# Swapping residues in a minibinder against a Bacillaceae RNA polymerase sigma factor

Target sequence: MQAHKENVSCDHKFSSMDKDDAIEQLMTQYGEEIKRLIYTYTKNWAQADDLTQDVFVQIYMKLDQFTGKSAIRTWIYSIAINRCKDFKKSWHFKNMQLFEKVISFTKADNRTPEVEAIQKDDDNFLMDKVMSLPIKYREVILLFYYKEFSVEEISVVTGINQGTVKTRLKRAREKLHTLYMGTRGETIE

Starting binder: MSESDRIVAAFSRAIKGSTPPEARARFERLAEALRRDGSPEAREVLRRVDNKLYLHLIYILIQQ

Computed backbone of the complex, before any changes:
């Protein structure tokens, strides 16, 4: 709607603002979406919180380098994605494994248990399938379908050429559809 | 059921059957209020409704 367009053309202001004021604005506006982005890499909300803080420290240190030639959002995403890739290389991540199956023991009774239980199971099921995709597919789904980055913008923030981005989007949709529809008979229709 | 749970459930119900632009618009209105609040509880609600929007959009994607 209207709010989401308000700062794209005015992003130059961040390079001339007081750095403390600029980072406060950026954390308020982008903090949660950056955490969601990072979560798609870590699969762990606590680690995503920690990495989000690291990312905004890096943004603060690099704010003088933002030229305004790209949207500030694109620049922030590039920094966040690079940090996640560096985290993956250091690979302390193996000590933070997630067992999504533990979530399946959540209590799903009470007020409108049948409707809420069914919706909870469907949400958990879908999230499990999304998170089971290789990261190369999860990241392009998030960036393209959820964050509405263009193929060109995804190429910039990830370093992946546009042709590969397009191929990954196609394959990601196919794999997710197969995983969601192909497991058991819970979704006969 | 906590107030946070009620807000998340109401959001989830409100976007059910919505197109992506409609669901995003509903999310942004709620998100702006939650960001202004800024409390830990508001941030948790924001995370949860963000998750509901994400799953809604993914569900639309796989229904084609």
């Amino acid at each position: 709607m209207q709010a989401h367009k308000e700062n794209v053309s005015c992003d130059h202001k961040f390079s001339s603002m007081d750095k403390d004021d600029a980072i406060e604005q950026l954390m308020t506006q982008y903090g949660e979406e950056i955490k969601r982005l990072i979560y798609t890499y870590t699969k762990n909300w606590a680690q995503a919180d920690d990495l989000t803080q690291d990312v905004f420290v890096q943004i603060y240190m690099k704010l003088d380098q933002f030229t305004g030639k790209s949207a500030i959002r694109t620049w922030i995403y590039s920094i966040a994605i690079n940090r996640c890739k560096d985290f993956k290389k250091s690979w302390h991540f193996k000590n933070m494994q997630l067992f999504e199956k533990v979530i399946s023991f959540t209590k799903a009774d009470n007020r409108t248990p049948e409707v809420e239980a069914i919706q909870k199971d469907d949400d958990n099921f879908l999230m499990d399938k999304v998170m089971s995709l290789p990261i190369k597919y999860r990241e392009v789904i998030l960036l393209f379908y959820y964050k509405e980055f263009s193929v060109e913008e995804i190429s910039v923030v990830t370093g992946i050429n546009q042709g590969t981005v397009k191929t990954r989007l196609k394959r990601a949709r196919e794999k997710l559809h197969t995983l969601y529809m192909g497991t058991r008979g819970e979704t006969i229709e | 059921m906590s107030e946070s749970d009620r807000i998340v459930a109401a959001f989830s119900r409100a976007i059910k059957g919505s197109t992506p632009p409609e669901a995003r618009a509903r999310f942004e209105r709620l998100a702006e209020a939650l960001r202004r609040d800024g409390s830990p509880e508001a941030r948790e609600v924001l995370r949860r409704v963000d998750n509901k929007l994400y799953l809604h959009l993914i569900y639309i994607l796989i229904q084609q």

Every structure and outcome here is a computed prediction, not something measured in a laboratory.

## L46Y/L53F

Binder L46 rests against target E32, and L53 against target Y146. Does making both aromatic strengthen or weaken the complex?

Prediction: It weakens it greatly. The mutant cannot be placed reliably on the target. One or both rings may be too bulky for these sites.

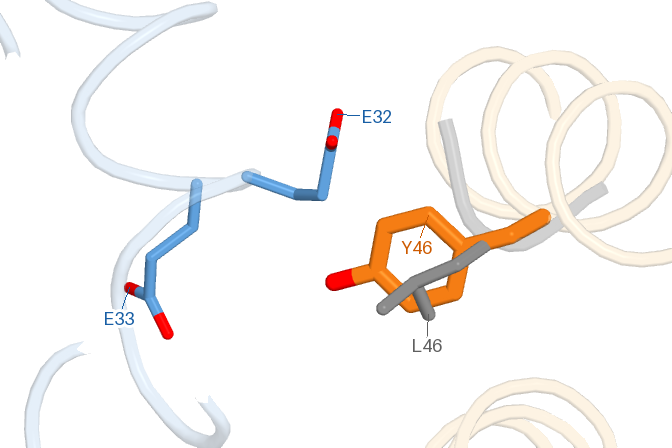
L46Y beside target E32 and E33, with the old side chain gray, the new one orange and target residues blue. Each close-up shows one of several predicted models, with close polar atoms joined by dashes; only those that persist from model to model count as bonds in the text.

## R24V/N51I/L57F/Q64L

Binder R24 forms a salt bridge with target E148 and hydrogen-bonds to the backbone of Y145 and Y146. N51 hydrogen-bonds to target R36, L57 touches target Y146, and Q64 grazes target R173. Are these hydrophobic swaps deleterious to binding?

Prediction: Yes, severely. No dependable binding mode emerges. The new side chains cannot form the old hydrogen bonds, though no single swap can be blamed.

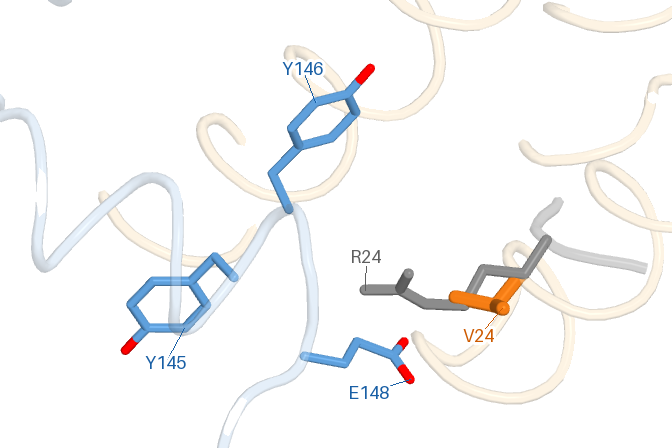
R24V with target Y145, Y146 and E148.

## Y54F/Y59R/L61R/Q63L

Binder Y54 sits among target R36, M127, V130, L142 and Y146. Y59 touches target Y180, L61 meets target Y145 and R173, and Q63 brushes target M181. Could you tell me whether this mutant binds better than the starting design?

Prediction: Yes, binding improves greatly, and this becomes the best design so far. The binder shifts, with R59 forming salt bridges to target D122 and D123, and L63 nestling against target L126, H177 and Y180. F54 keeps its contacts except R36, and R61 keeps Y145. Charge pairing and added hydrophobic contact plausibly share the credit.

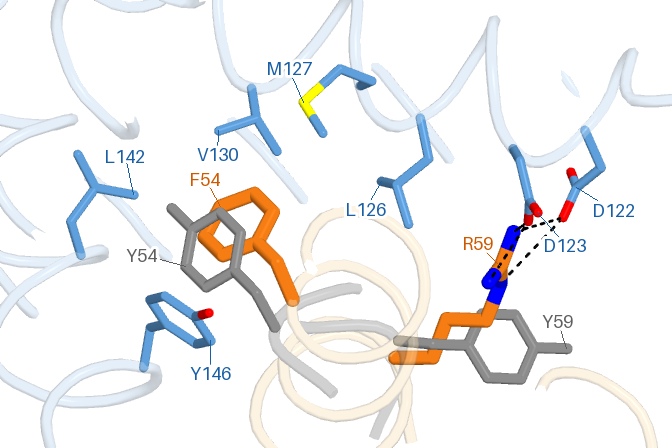
Y54F/Y59R with target D122, D123, L126, M127, V130, L142 and Y146.

## R35M/D50S/N51K/L55I

Binder D50 forms a salt bridge with target R36 and a hydrogen bond with Y146. N51 now touches target M127, L55 lies against target D123, L126 and M127, and R35 has no lasting partner. Do these swaps strengthen or weaken the complex?

Prediction: They weaken it greatly. I55 keeps the same neighbors and K51 adds a hydrogen bond to target N124, but S50 loses both polar links, a likely cost.

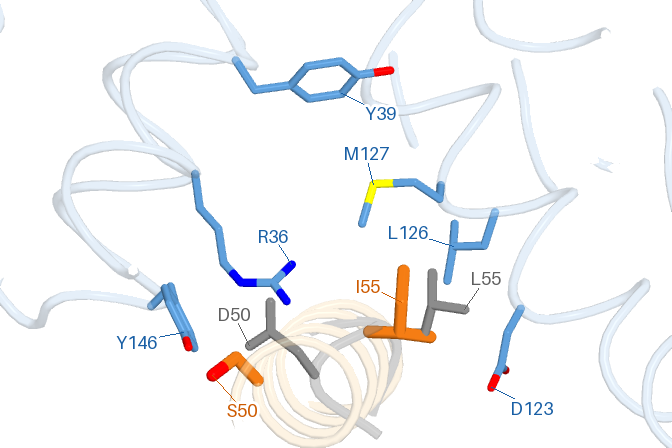
D50S/L55I with target R36, D123, L126, M127 and Y146.

## R24K/F27N/F54H/R59K

Binder R24 pairs with target E148, R59 pairs with target D122 and D123, and F54 occupies the hydrophobic patch around target L142. F27 makes no regular contact. Is this mutant deleterious to binding?

Prediction: Yes, strongly, and its position on the target is uncertain. The lysines preserve charge, so suspicion falls more on a polar histidine in that patch, or on N27 unsettling the binder's fold.

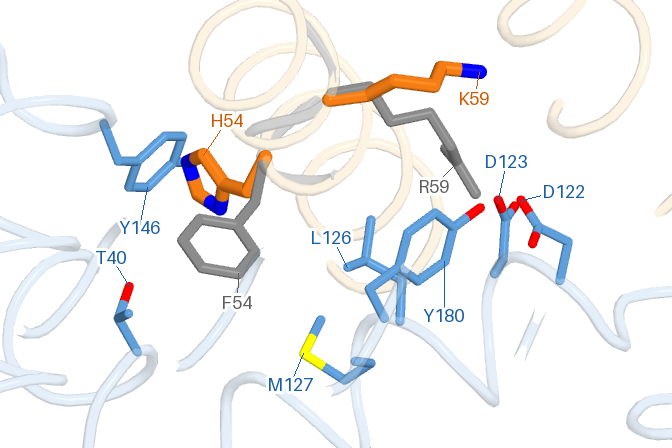
F54H/R59K laid onto the earlier design's pose, with target D122, D123, M127 and Y146.

## D50S/N51T

Binder D50 links target R36 and Y146, while N51 touches target M127. Compared with the best design so far, does this pair improve binding?

Prediction: No, binding declines. The binder shifts and T51 hydrogen-bonds to target Y146, but binder L53 and L57 both leave that ring. S50 again forms no salt bridge, suggesting that the aspartate helps hold the helix in place.

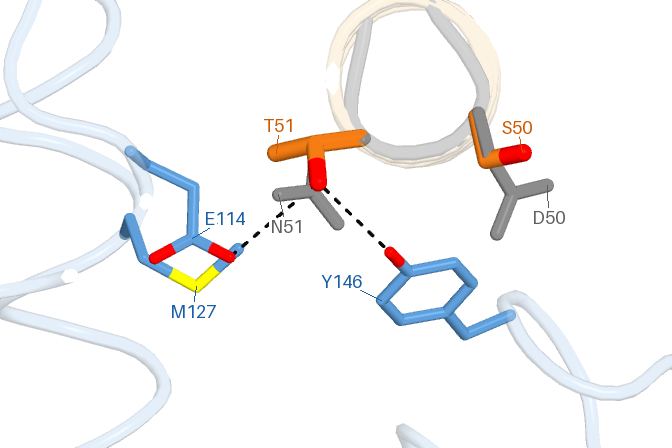
D50S/N51T with target E114, M127 and Y146, the old binder laid onto the new pose.

## D50V/L55Y

Binder D50 bonds to target R36 and Y146, and L55 lies against target D123, L126 and M127. Do valine and tyrosine here strengthen or weaken the complex?

Prediction: They weaken it sharply, leaving no trustworthy arrangement. Valine cannot make the aspartate's polar links, and tyrosine may crowd the leucine's site.

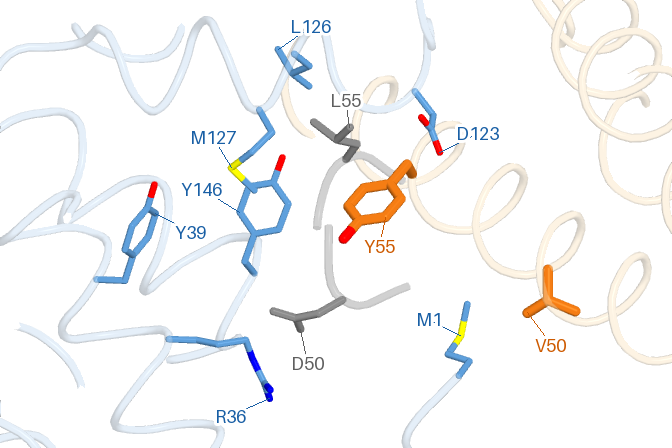
D50V/L55Y with target R36, D123, L126, M127 and Y146.

## V8Y/L55R/R59M/R61I

Binder L55 touches target D123, L126 and M127, R59 pairs with target D122 and D123, and R61 leans on target Y145. V8 has no steady partner. Are these swaps deleterious to binding?

Prediction: Yes, severely. The mutant finds no convincing fit. Putting a charge beside target L126 and M127 while removing the one facing the aspartates probably mismatches both sites.

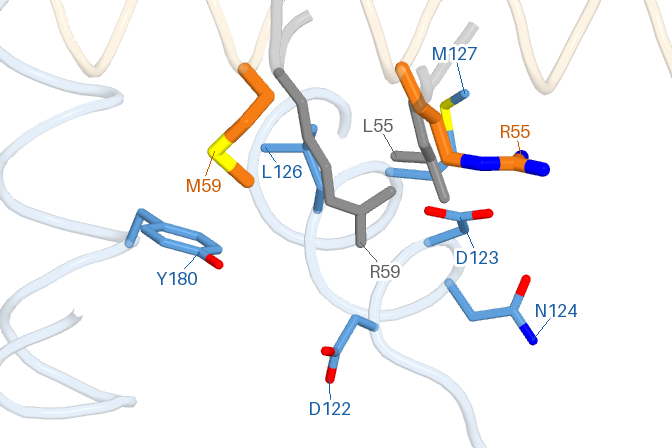
L55R/R59M with target D122, D123, L126 and M127.

## R24A/N51T

Binder R24 bonds to target E148 and the Y146 backbone, and N51 touches target M127. Would you say this mutant binds better than the best design so far?

Prediction: Yes, binding improves, and both swaps are carried forward. T51 hydrogen-bonds to target R36, binder A24 and F27 touch target M1, and binder R61 engages target E148. R24 thus seems dispensable, perhaps because R61 takes over its partner. N51T fared worse alongside D50S, so its value may depend on its neighbors.

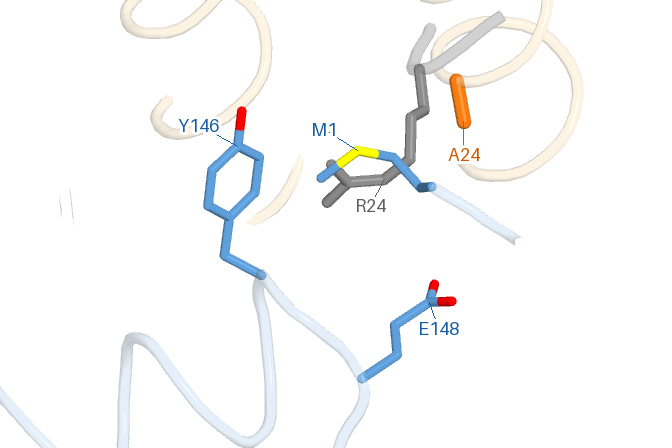
R24A with target M1, Y146 and E148.

## F27L/R61E

Binder F27 touches target M1, while R61 pairs with target E148 and hydrogen-bonds to the Y145 backbone. Do these swaps strengthen or weaken the complex?

Prediction: They weaken it. E61 finds a salt bridge with target R173 but gives up both of the arginine's polar links. L27 loses target M1, and binder D50 loses its hydrogen bonds to target Y146. One new charge pair apparently cannot repay these losses.

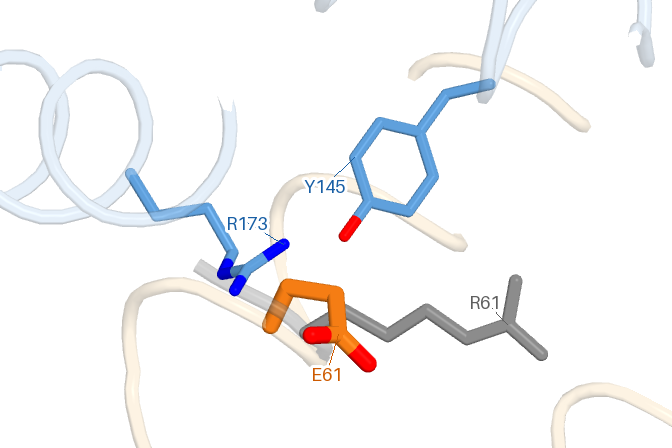
R61E with target Y145 and R173, the old binder laid onto the new pose.

## A24Y/D50K

Binder A24 touches target M1, and D50 bonds to target R36 and Y146. Is this pair deleterious to binding?

Prediction: Yes, deleterious. The binder shifts, with K50 pairing with target E148 and Y24 only skimming it. Binder D50's and T51's bonds to target R36 are gone, and binder R47 nears that like charge. Reversing the charge at 50 probably suits R36 poorly.

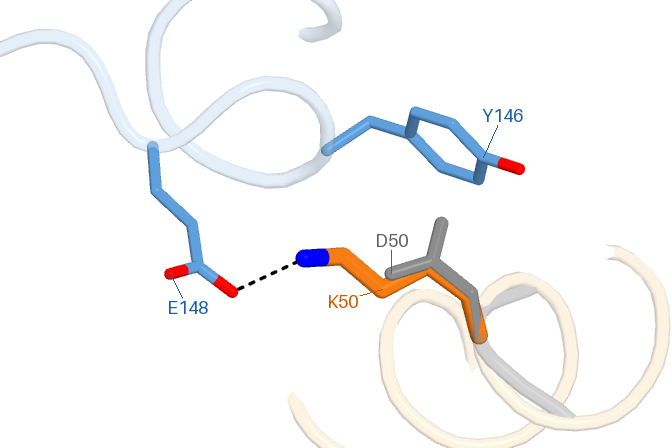
D50K with target Y146 and E148, the old binder laid onto the new pose.

## R47I/F54R/I58W/I62D

Binder R47 rests on target W45, F54 on the patch around target L142, and I58 on target L126. I62 sits among target I141, Y145, R173 and L176. Compared with the best design so far, does this mutant bind better?

Prediction: No, binding declines steeply, with no credible placement. Two charges enter largely hydrophobic sites, where shedding water would be costly, and tryptophan adds considerable bulk.

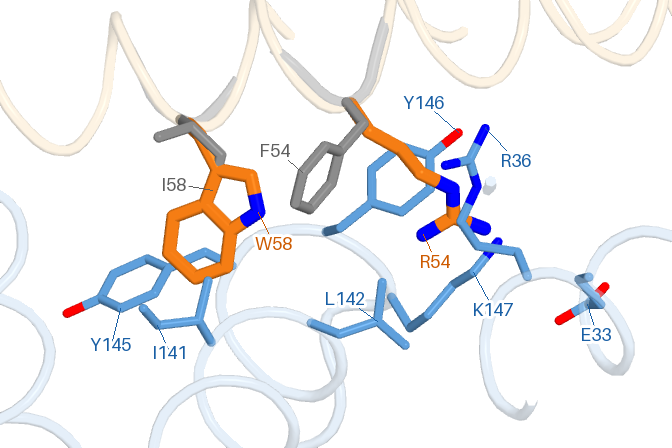
F54R/I58W laid onto the earlier design's pose, with target R36, I141, L142, Y145 and Y146.

## E28D/R35W/L53R/L57I

Binder L53 and L57 both touch target Y146, with L53 also reaching M1. E28 and R35 only brush target M1 and T28, respectively. Do these swaps strengthen or weaken the complex?

Prediction: They do neither, and are not kept. R53 bonds to target E148 and the Y146 backbone, and W35 meets target H4. However, I57 leaves target Y146 and binder D50 loses its salt bridge. Gains and losses appear to cancel.

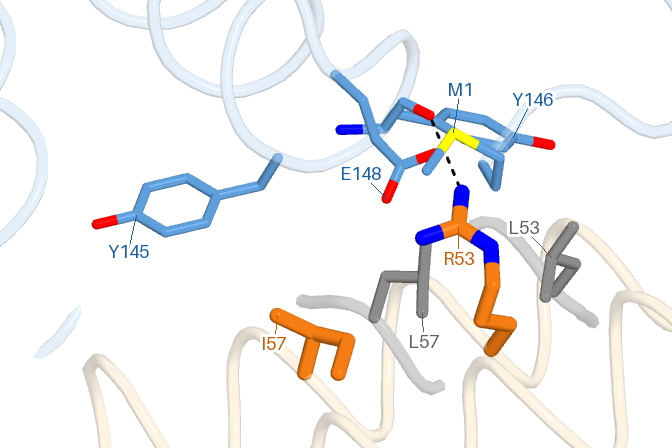
L53R/L57I with target M1, Y145, Y146 and E148.

## L53W/F54L

Binder L53 touches target M1 and Y146, while F54 spans target M127, V130, L142 and Y146. Is moving the aromatic side chain from 54 to 53 deleterious to binding?

Prediction: Yes, deleterious. L54 no longer reaches target M127 or V130, and W53 makes only glancing contact with Y146. Leucine seems too small to fill the patch, and the neighboring tryptophan does not compensate.

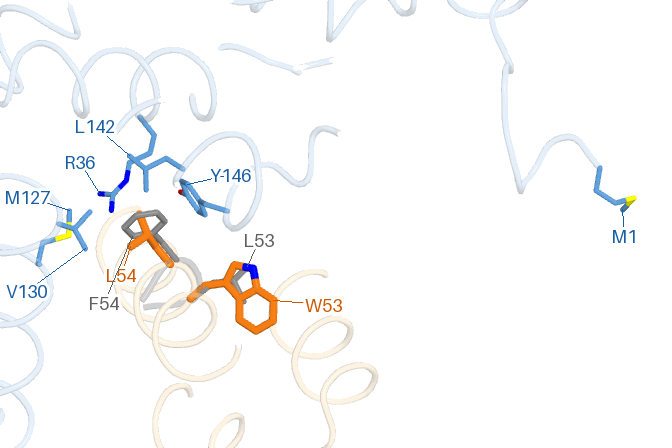
L53W/F54L with target M1, M127, V130, L142 and Y146.

## R48G/L53G/F54L/L63K

Binder L53 and F54 both contact target Y146, and L63 lies against target L126, H177 and Y180. R48 has no consistent partner. Could you tell me whether this mutant improves on the best design so far?

Prediction: No, binding declines greatly, and the complex is poorly defined. Two glycines may destabilize the binding helix, while the smaller L54 and charged K63 probably sacrifice hydrophobic contact.

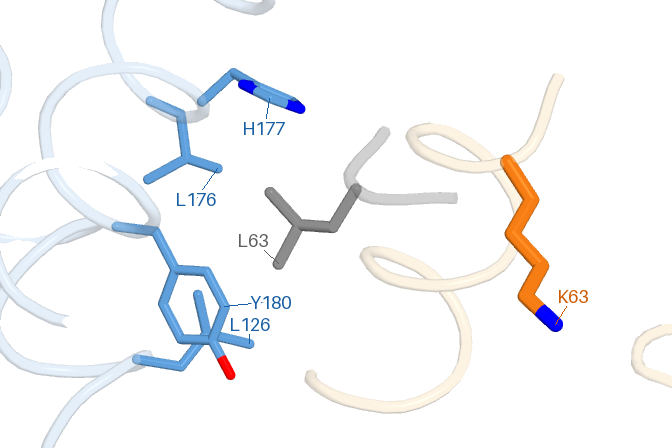
L63K laid onto the earlier design's pose, with target L126, L176, H177 and Y180.

## F54Y/L55M

Binder F54 touches target M127, V130, L142 and Y146, and L55 touches target D123, L126 and M127. Do these swaps strengthen or weaken the complex?

Prediction: They strengthen it, and both are kept. Y54 trades target V130 for R36, M55 keeps the same neighbors, and binder K52 gains a salt bridge with target D121. Flexible methionine may let the helix settle better, though neither swap is isolated. Tyrosine's return suggests that Y54F did not drive the earlier gain.

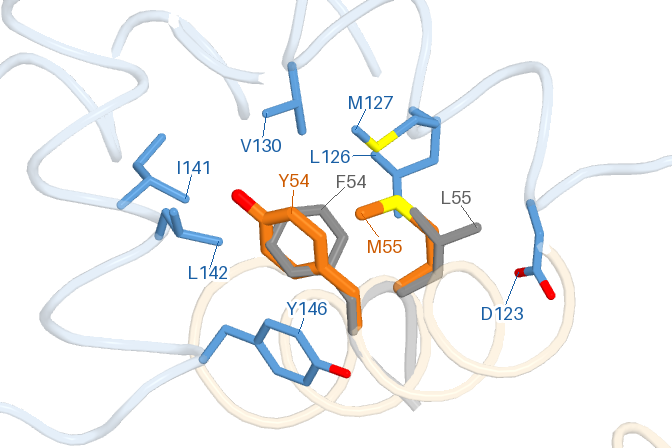
F54Y/L55M with target D123, L126, M127, V130, L142 and Y146.

## What this target wants from a binder

The best design overall carries R24A/N51T/L55M/Y59R/L61R/Q63L and is predicted to bind far better than the start, with a confidently modelled interface.

Final binder: MSESDRIVAAFSRAIKGSTPPEAAARFERLAEALRRDGSPEAREVLRRVDTKLYMHLIRIRILQ

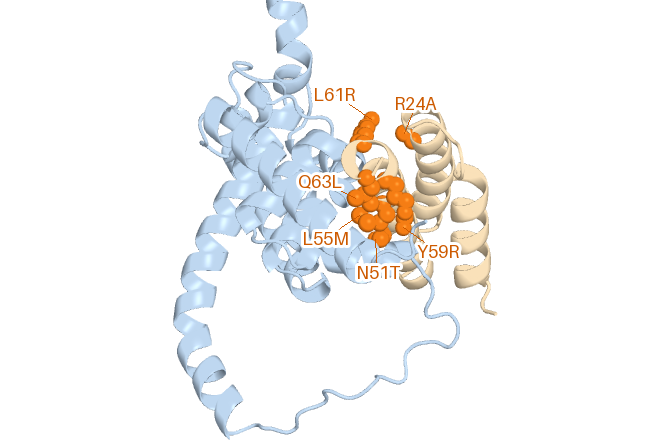
The final complex, with the target pale blue, the binder pale orange and side chains that differ from the start as orange spheres.

The binder's third helix carries most of the interface. The predictions favor tyrosine or phenylalanine at binder position 54, against target M127, L142 and Y146, and methionine or leucine at 55. Around these, the best design keeps aliphatic side chains: L53 and L57 on target Y146, I58 and L63 on target L126, and I62 on target I141 and L176.

The favored polar residues complement their neighbors: binder D50 and T51 at target R36, K52 and R59 at the acidic stretch from target D121 to D123, and R61 at target E148. Alanine suffices at binder position 24.

Since swaps always came in groups, the cautions are inferences. The predictions favor keeping D50, whose every replacement came in a poorer mutant. They also favor avoiding charges at binder positions 54, 55, 62 and 63, a smaller side chain at 54, added aromatic bulk at 53, 55, 57 or 58, and glycines within the binding helix.